Researcher: The target is a RiboL-PSP-HEPN domain-containing protein from Eubacteriales.

Target sequence: MEKASTLEGFEKALFSLDSKLSGVINTKLEIRAIGGFAMMYYGIRNKGYTIDIDSLTYKFDLIVSKLIEEVGEELGLEDDWLNTDCAMLEGFMNELAQEITWRDSKYVFKNIDLKVPDILGLIRSKAKAIHDGGLVPRSTDKKDLIDLLRNMEVNSIEEINSNEELKFIKSKYDRCYKYLCDIECW

Starting binder: MSEKFKRKARRFRRKLDYWYMHFGYIIRKSKENPNNGGMSPEDRRDLRVLIADMVETLIELFIEFLKQ

The predicted pose of the binder on its target:
Amino acid sequence: MEKASTLEGFEKALFSLDSKLSGVINTKLEIRAIGGFAMMYYGIRNKGYTIDIDSLTYKFDLIVSKLIEEVGEELGLEDDWLNTDCAMLEGFMNELAQEITWRDSKYVFKNIDLKVPDILGLIRSKAKAIHDGGLVPRSTDKKDLIDLLRNMEVNSIEEINSNEELKFIKSKYDRCYKYLCDIECW
Amino acid sequence: MSEKFKRKARRFRRKLDYWYMHFGYIIRKSKENPNNGGMSPEDRRDLRVLIADMVETLIELFIEFLKQ
Repeated sequence: MEKASTLEGFEKALFSLDSKLSGVINTKLEIRAIGGFAMMYYGIRNKGYTIDIDSLTYKFDLIVSKLIEEVGEELGLEDDWLNTDCAMLEGFMNELAQEITWRDSKYVFKNIDLKVPDILGLIRSKAKAIHDGGLVPRSTDKKDLIDLLRNMEVNSIEEINSNEELKFIKSKYDRCYKYLCDIECW
Repeated sequence: MSEKFKRKARRFRRKLDYWYMHFGYIIRKSKENPNNGGMSPEDRRDLRVLIADMVETLIELFIEFLKQ
């Protein structure tokens, strides 16, 4: 049974981790949260739970990873409720992270520097995942992309084509663009 | 099966999605910039990183299985 949580559950976990990091690290722990957590942060995934926070950063030090696991056990989360699996390849990470506008989160931490993408940044991350997903992109990435586009009141391929801010989908992520052409509207 | 094994099995299942995506990225990057019949040194490094993560995750799961 996977141990999913709500936004509030992850907020509690982040503050618990923040407390445990005191005296352990010399500089703030960088977290650049994408995926389901970021969607819940903006209220886009209203009924959803997610299993983890995906951070688009370098792999955490072993000491930090142990604290993440400890918090997960104490709060009923997975031991990798906060992870960097999405950023395993440095080139992949850098290509995406450089194009995202990162926003400071609403939270005040002593030892954590948490940022989330703006809505366009989330769209970039989903479009890239669909583009790189090969012949069978994940259905959750497709659904999330559509939810994000609806949030911007963009509901058809014609609106994609006329939106200057979304032209990167066709130019950089043509497999994602082809998917949107196939469904035409949403 | 122990709770620790179940946690590692769930982690393995979650990582399958990321391994698939990263493999797709490497293949497409290699095709877009072919290196005369082979992968570039950077692409080979990326593939080694991906395989190492897969092997590490499998070993951790297998060790936990043997404790059962």

Modeller: Every structure and outcome here is a computed prediction, with no experiment to confirm it.

Researcher: What does the first step, R11F+Y18R in the binder's first helix, do?

Modeller: It is predicted to be neutral, so the starting design stays. F11 still touches the target's D80 but cannot keep arginine's salt bridge, while R18 turns a hydrogen bond with the target's D54 into a salt bridge. The loss and gain may cancel.

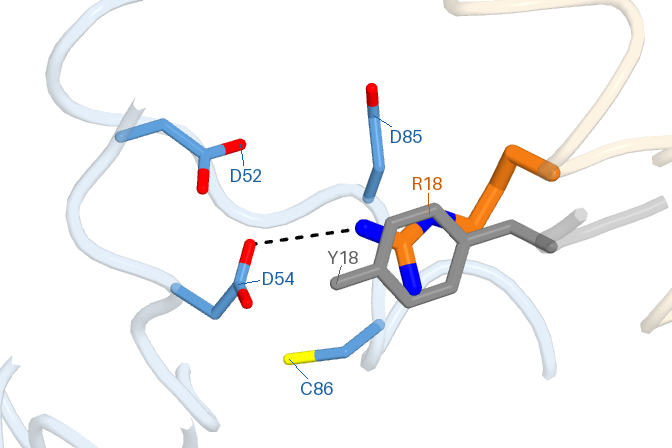
Y18R near the target's D52, D54, D85 and C86, with the old side chain gray, the new one orange and target residues blue. Only one of the repeated predictions is pictured each time, with dashes for its possible hydrogen bonds; the description keeps to bonds found in a majority of the models.

Researcher: And D17A, in the same helix?

Modeller: Predicted binding is essentially unchanged. Alanine gives up a salt bridge to the target's R138, which suggests that pairing contributes little.

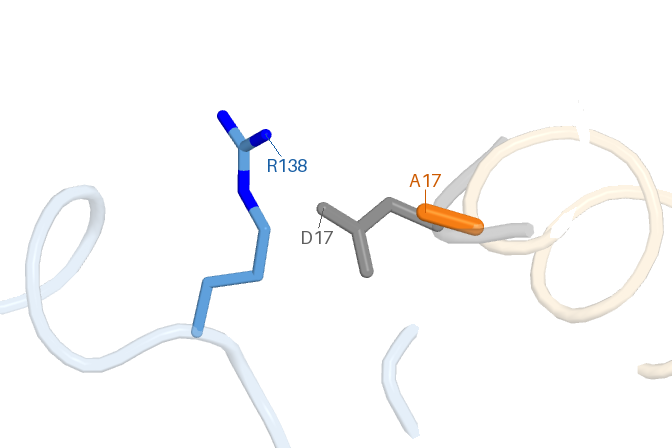
D17A beside the target's R138.

Researcher: What about D17V?

Modeller: That too is predicted to be neutral. Valine only grazes the target's R138, and again the acid seems dispensable. D17 stays.

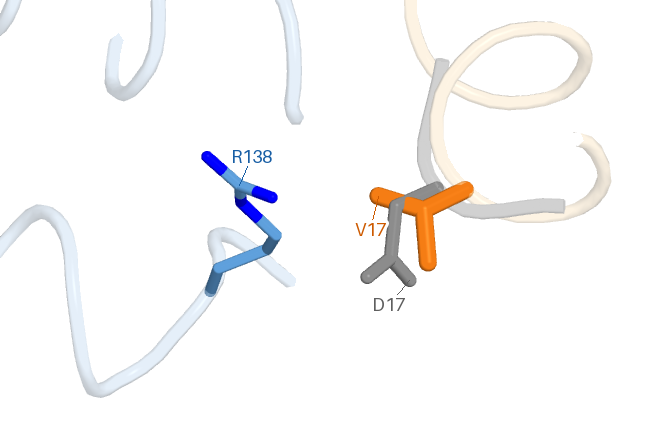
D17V beside the target's R138.

Researcher: How does L50R fare, in the second helix?

Modeller: It makes no clear difference to predicted binding and is not kept. Leucine only brushes the target's M88, whereas arginine rests against it and pairs with the target's D85. However, the binder's R11 swaps its partner D80 for E69, so contacts may be redistributed with no net gain.

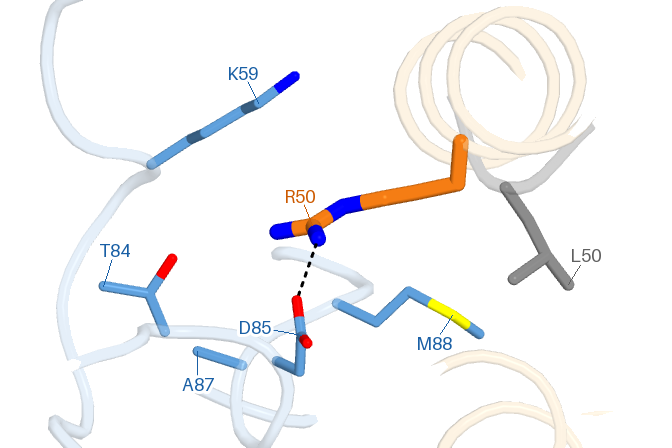
L50R, with the old binder laid onto the new pose, near the target's K59, D85 and M88.

Researcher: What happens with Y18R+Y20P, both in the first helix?

Modeller: The pair is predicted to improve binding and becomes the best design so far. R18 forms a salt bridge with the target's D54, despite the like-charged R138 nearby. P20 trades tyrosine's hydrogen bond to the backbone of the target's G133 for nonpolar contact with V136. The binder's R28 also gains a salt bridge to the target's E95. Proline often bends a helix and may help reseat this one, but neither replacement is tested alone, so they share the credit.

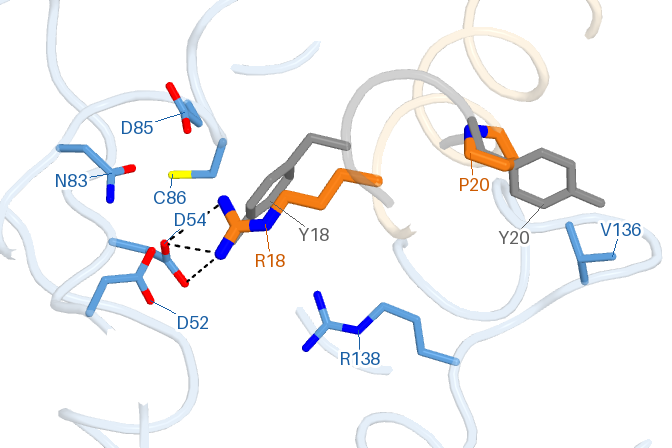
Y18R+Y20P near the target's D54, D85, C86, V136 and R138.

Researcher: Next is E3D, near the binder's N-terminus.

Modeller: The predicted effect is neutral. The shorter acid loses the salt bridge to the target's K3, apparently a peripheral contact.

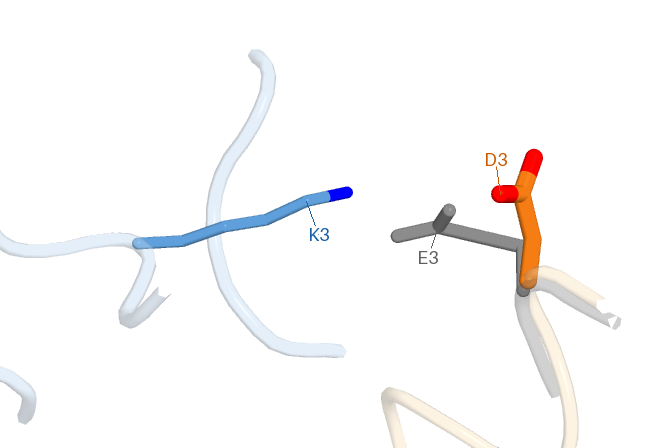
E3D beside the target's K3.

Researcher: And D17Y+M21L, in the middle of the first helix?

Modeller: This is a poorer predicted binder. Y17 finds no lasting partner, where aspartate only skimmed the target's R138. L21 keeps the target's A129 and D132 but loses F92, and the binder's P20 leaves V136. Methionine's flexible reach may matter, though the tyrosine could equally be responsible.

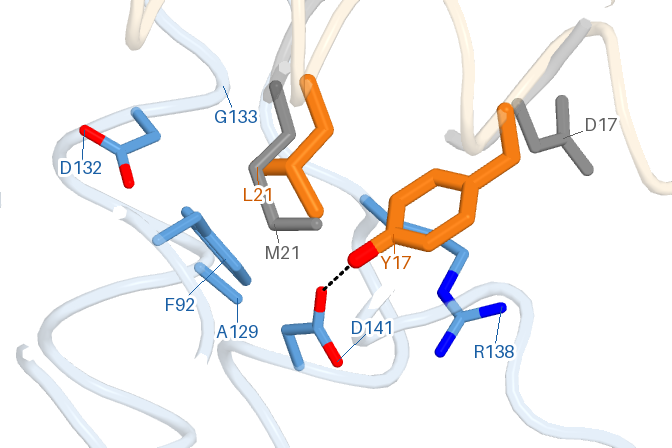
D17Y+M21L near the target's F92, A129, D132 and R138.

Researcher: What does L50I do in the second helix?

Modeller: It is predicted to weaken binding. Isoleucine lies more closely against the target's M88 and L89 than leucine does, yet the binder's P20 and Y25 lose touch with the target's V136 and G91. Branching near the backbone may shift how the helices sit.

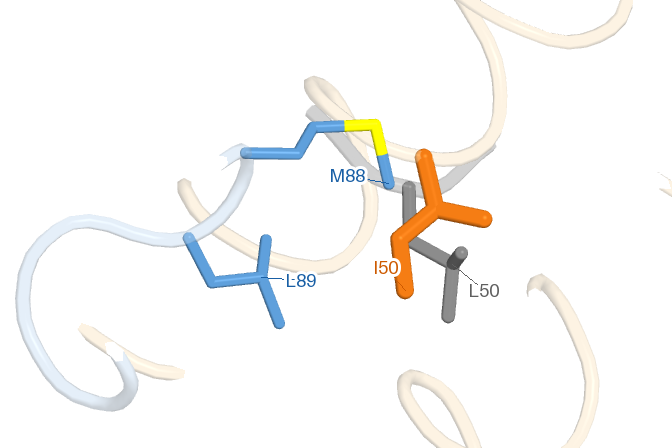
L50I beside the target's M88 and L89.

Researcher: How about the charge reversal R7E, early in the first helix?

Modeller: It is predicted to be neutral. Arginine sits near the target's positive K3, and glutamate near its negative E78 and D79. Each faces like charge and makes a backbone hydrogen bond, to L77 before and D79 after, so the exchange may be even.

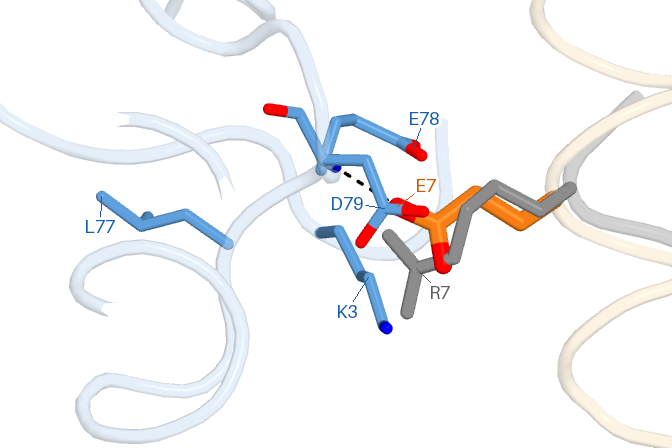
R7E near the target's K3, L77, E78 and D79.

Researcher: And G24K+R28Y, late in that helix?

Modeller: Together they are predicted to impair binding. Y28 forfeits arginine's salt bridges to the target's E95 and D132 and only skirts H131 and R175. K24, like the glycine before it, hardly meets the target, and the binder's R18 separates from D54. Lost charge pairing is a plausible cause, though the replacements cannot be judged separately.

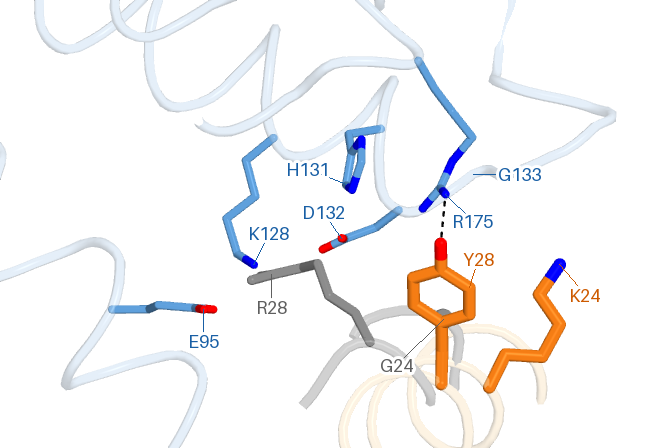
G24K+R28Y near the target's E95, H131, D132, G133 and R175.

Researcher: What comes of R10Q+R18E, also in the first helix?

Modeller: The combination is predicted to be deleterious. Q10 still touches the target's E78, but without a salt bridge. E18 replaces the pairing with D54 by placing a negative charge among the target's D52, D54 and D85. Both replacements plausibly suit this acidic surface poorly.

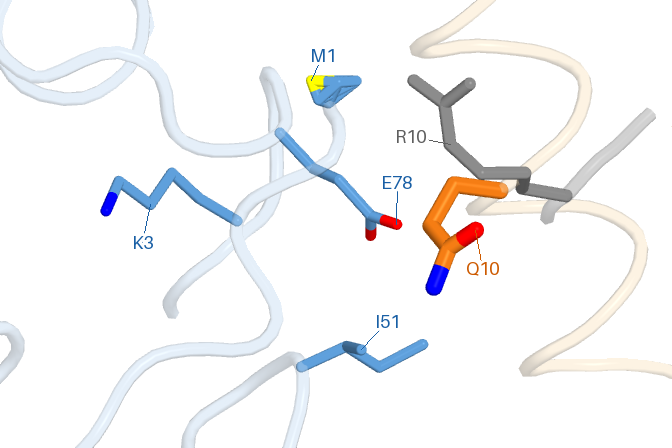
R10Q near the target's M1, K3, I51 and E78.

Researcher: What about R14L+L50D, one in each helix?

Modeller: That gives a much poorer predicted binder. L14 keeps contact with the target's I51 but loses the salt bridge to D80. D50 pairs with the target's K59, yet brings a charge against the nonpolar M88. Either could contribute, and the binder's R11 also loses its pairing with the target's D85.

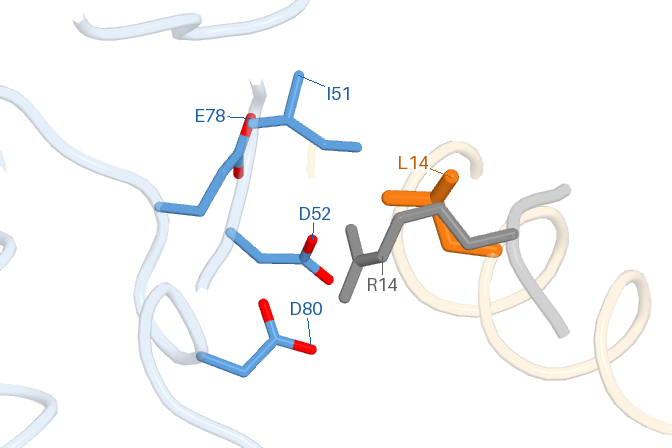
R14L near the target's I51, D52, E78 and D80.

Researcher: And I26F, late in the first helix?

Modeller: It is predicted to weaken binding greatly. Both side chains lie against the target's L89, but with phenylalanine the binder's M21 loses the target's D132 and H22 loses M88. The ring may be too bulky, displacing its neighbours.

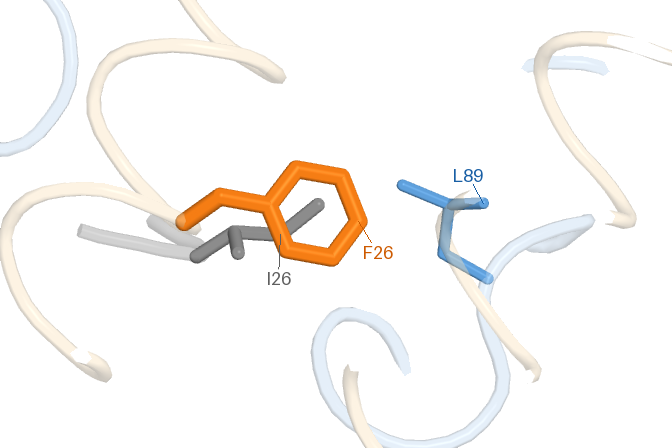
I26F beside the target's L89.

Researcher: How does E3S+R45Y do, again spanning both helices?

Modeller: Its predicted effect is neutral, so it is not kept. Salt bridges from the binder's E3 to the target's K3 and from R45 to E90 vanish, and neither new residue makes a lasting contact. Those pairings appear expendable.

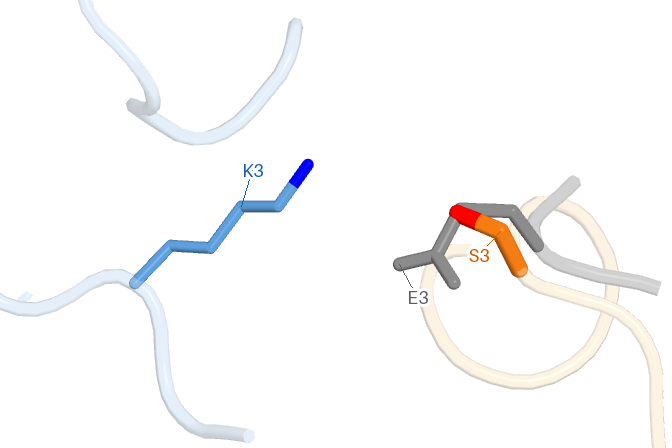
E3S beside the target's K3.

Researcher: What does E42Q do, early in the second helix?

Modeller: It is predicted to be beneficial and joins the best design so far. Glutamate has no steady partner, whereas glutamine settles against the target's G91. Removing a negative charge near the target's E90 may allow the closer approach.

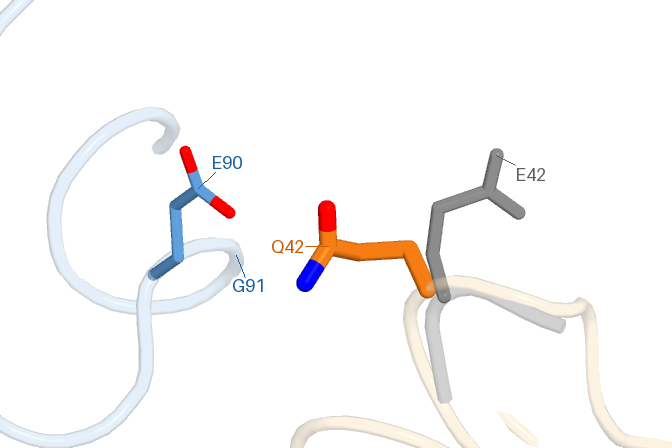
E42Q beside the target's E90 and G91.

Researcher: And H22F, in the middle of the first helix?

Modeller: It is predicted to strengthen binding and is carried forward. Histidine at this stage contacts only the target's L89, while phenylalanine nestles among C86, M88, L89 and F92. A nonpolar ring probably suits this hydrophobic patch better than a polar one.

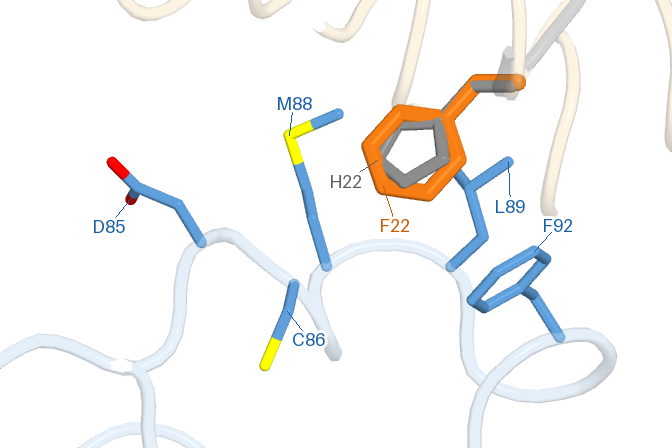
H22F among the target's D85, C86, M88, L89 and F92.

Researcher: What about R18K+I26V, in the same helix?

Modeller: The pair is predicted to be neutral and is not kept. Lysine preserves arginine's salt bridge to the target's D54 and its contact with D85 and C86. The smaller valine draws back from the target's L89 at no evident cost.

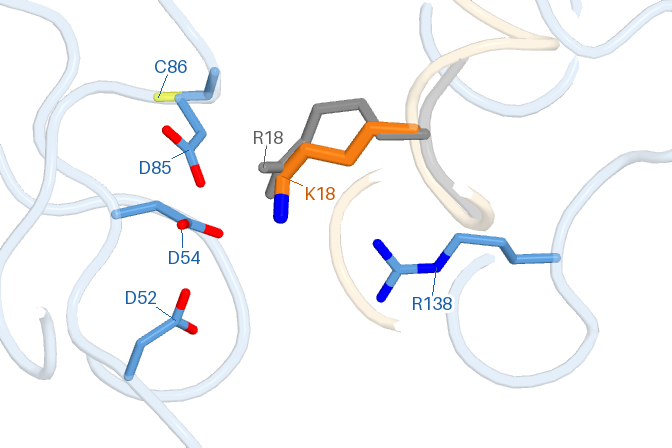
R18K near the target's D52, D54, D85, C86 and R138.

Researcher: Which design is best overall?

Modeller: The one carrying Y18R+Y20P+H22F+E42Q. It is a far better predicted binder than the start, and its interface is modelled with confidence.

Final binder: MSEKFKRKARRFRRKLDRWPMFFGYIIRKSKENPNNGGMSPQDRRDLRVLIADMVETLIELFIEFLKQ

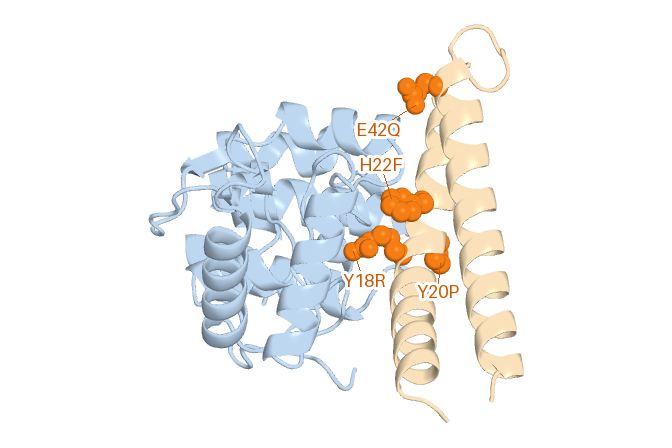
The whole final complex, with the target pale blue, the binder pale orange and the side chains that differ from the start as orange spheres.

Researcher: What does this target want from a binder?

Modeller: The predictions favor a nonpolar centre flanked by positive charges. The binder's F22, M21, Y25, I26 and V49 cover the target's patch around M88, L89 and F92, with P20 against V136 and an uncharged Q42 at G91. On one side, the binder's R10, R14 and an arginine or lysine at 18 meet the target's acidic E78, D80, D52 and D54. On the other, R28 meets E95 and D132. Support for most of these charges, and for P20 and M21, comes from paired replacements.

The predictions argue against a bulky ring at binder position 26, isoleucine at 50, and combinations that remove those positive charges or put an acid at 18 or 50. Positions 3 and 7 seem tolerant, as does 17 for small side chains, so the salt bridges at 3 and 17 look optional.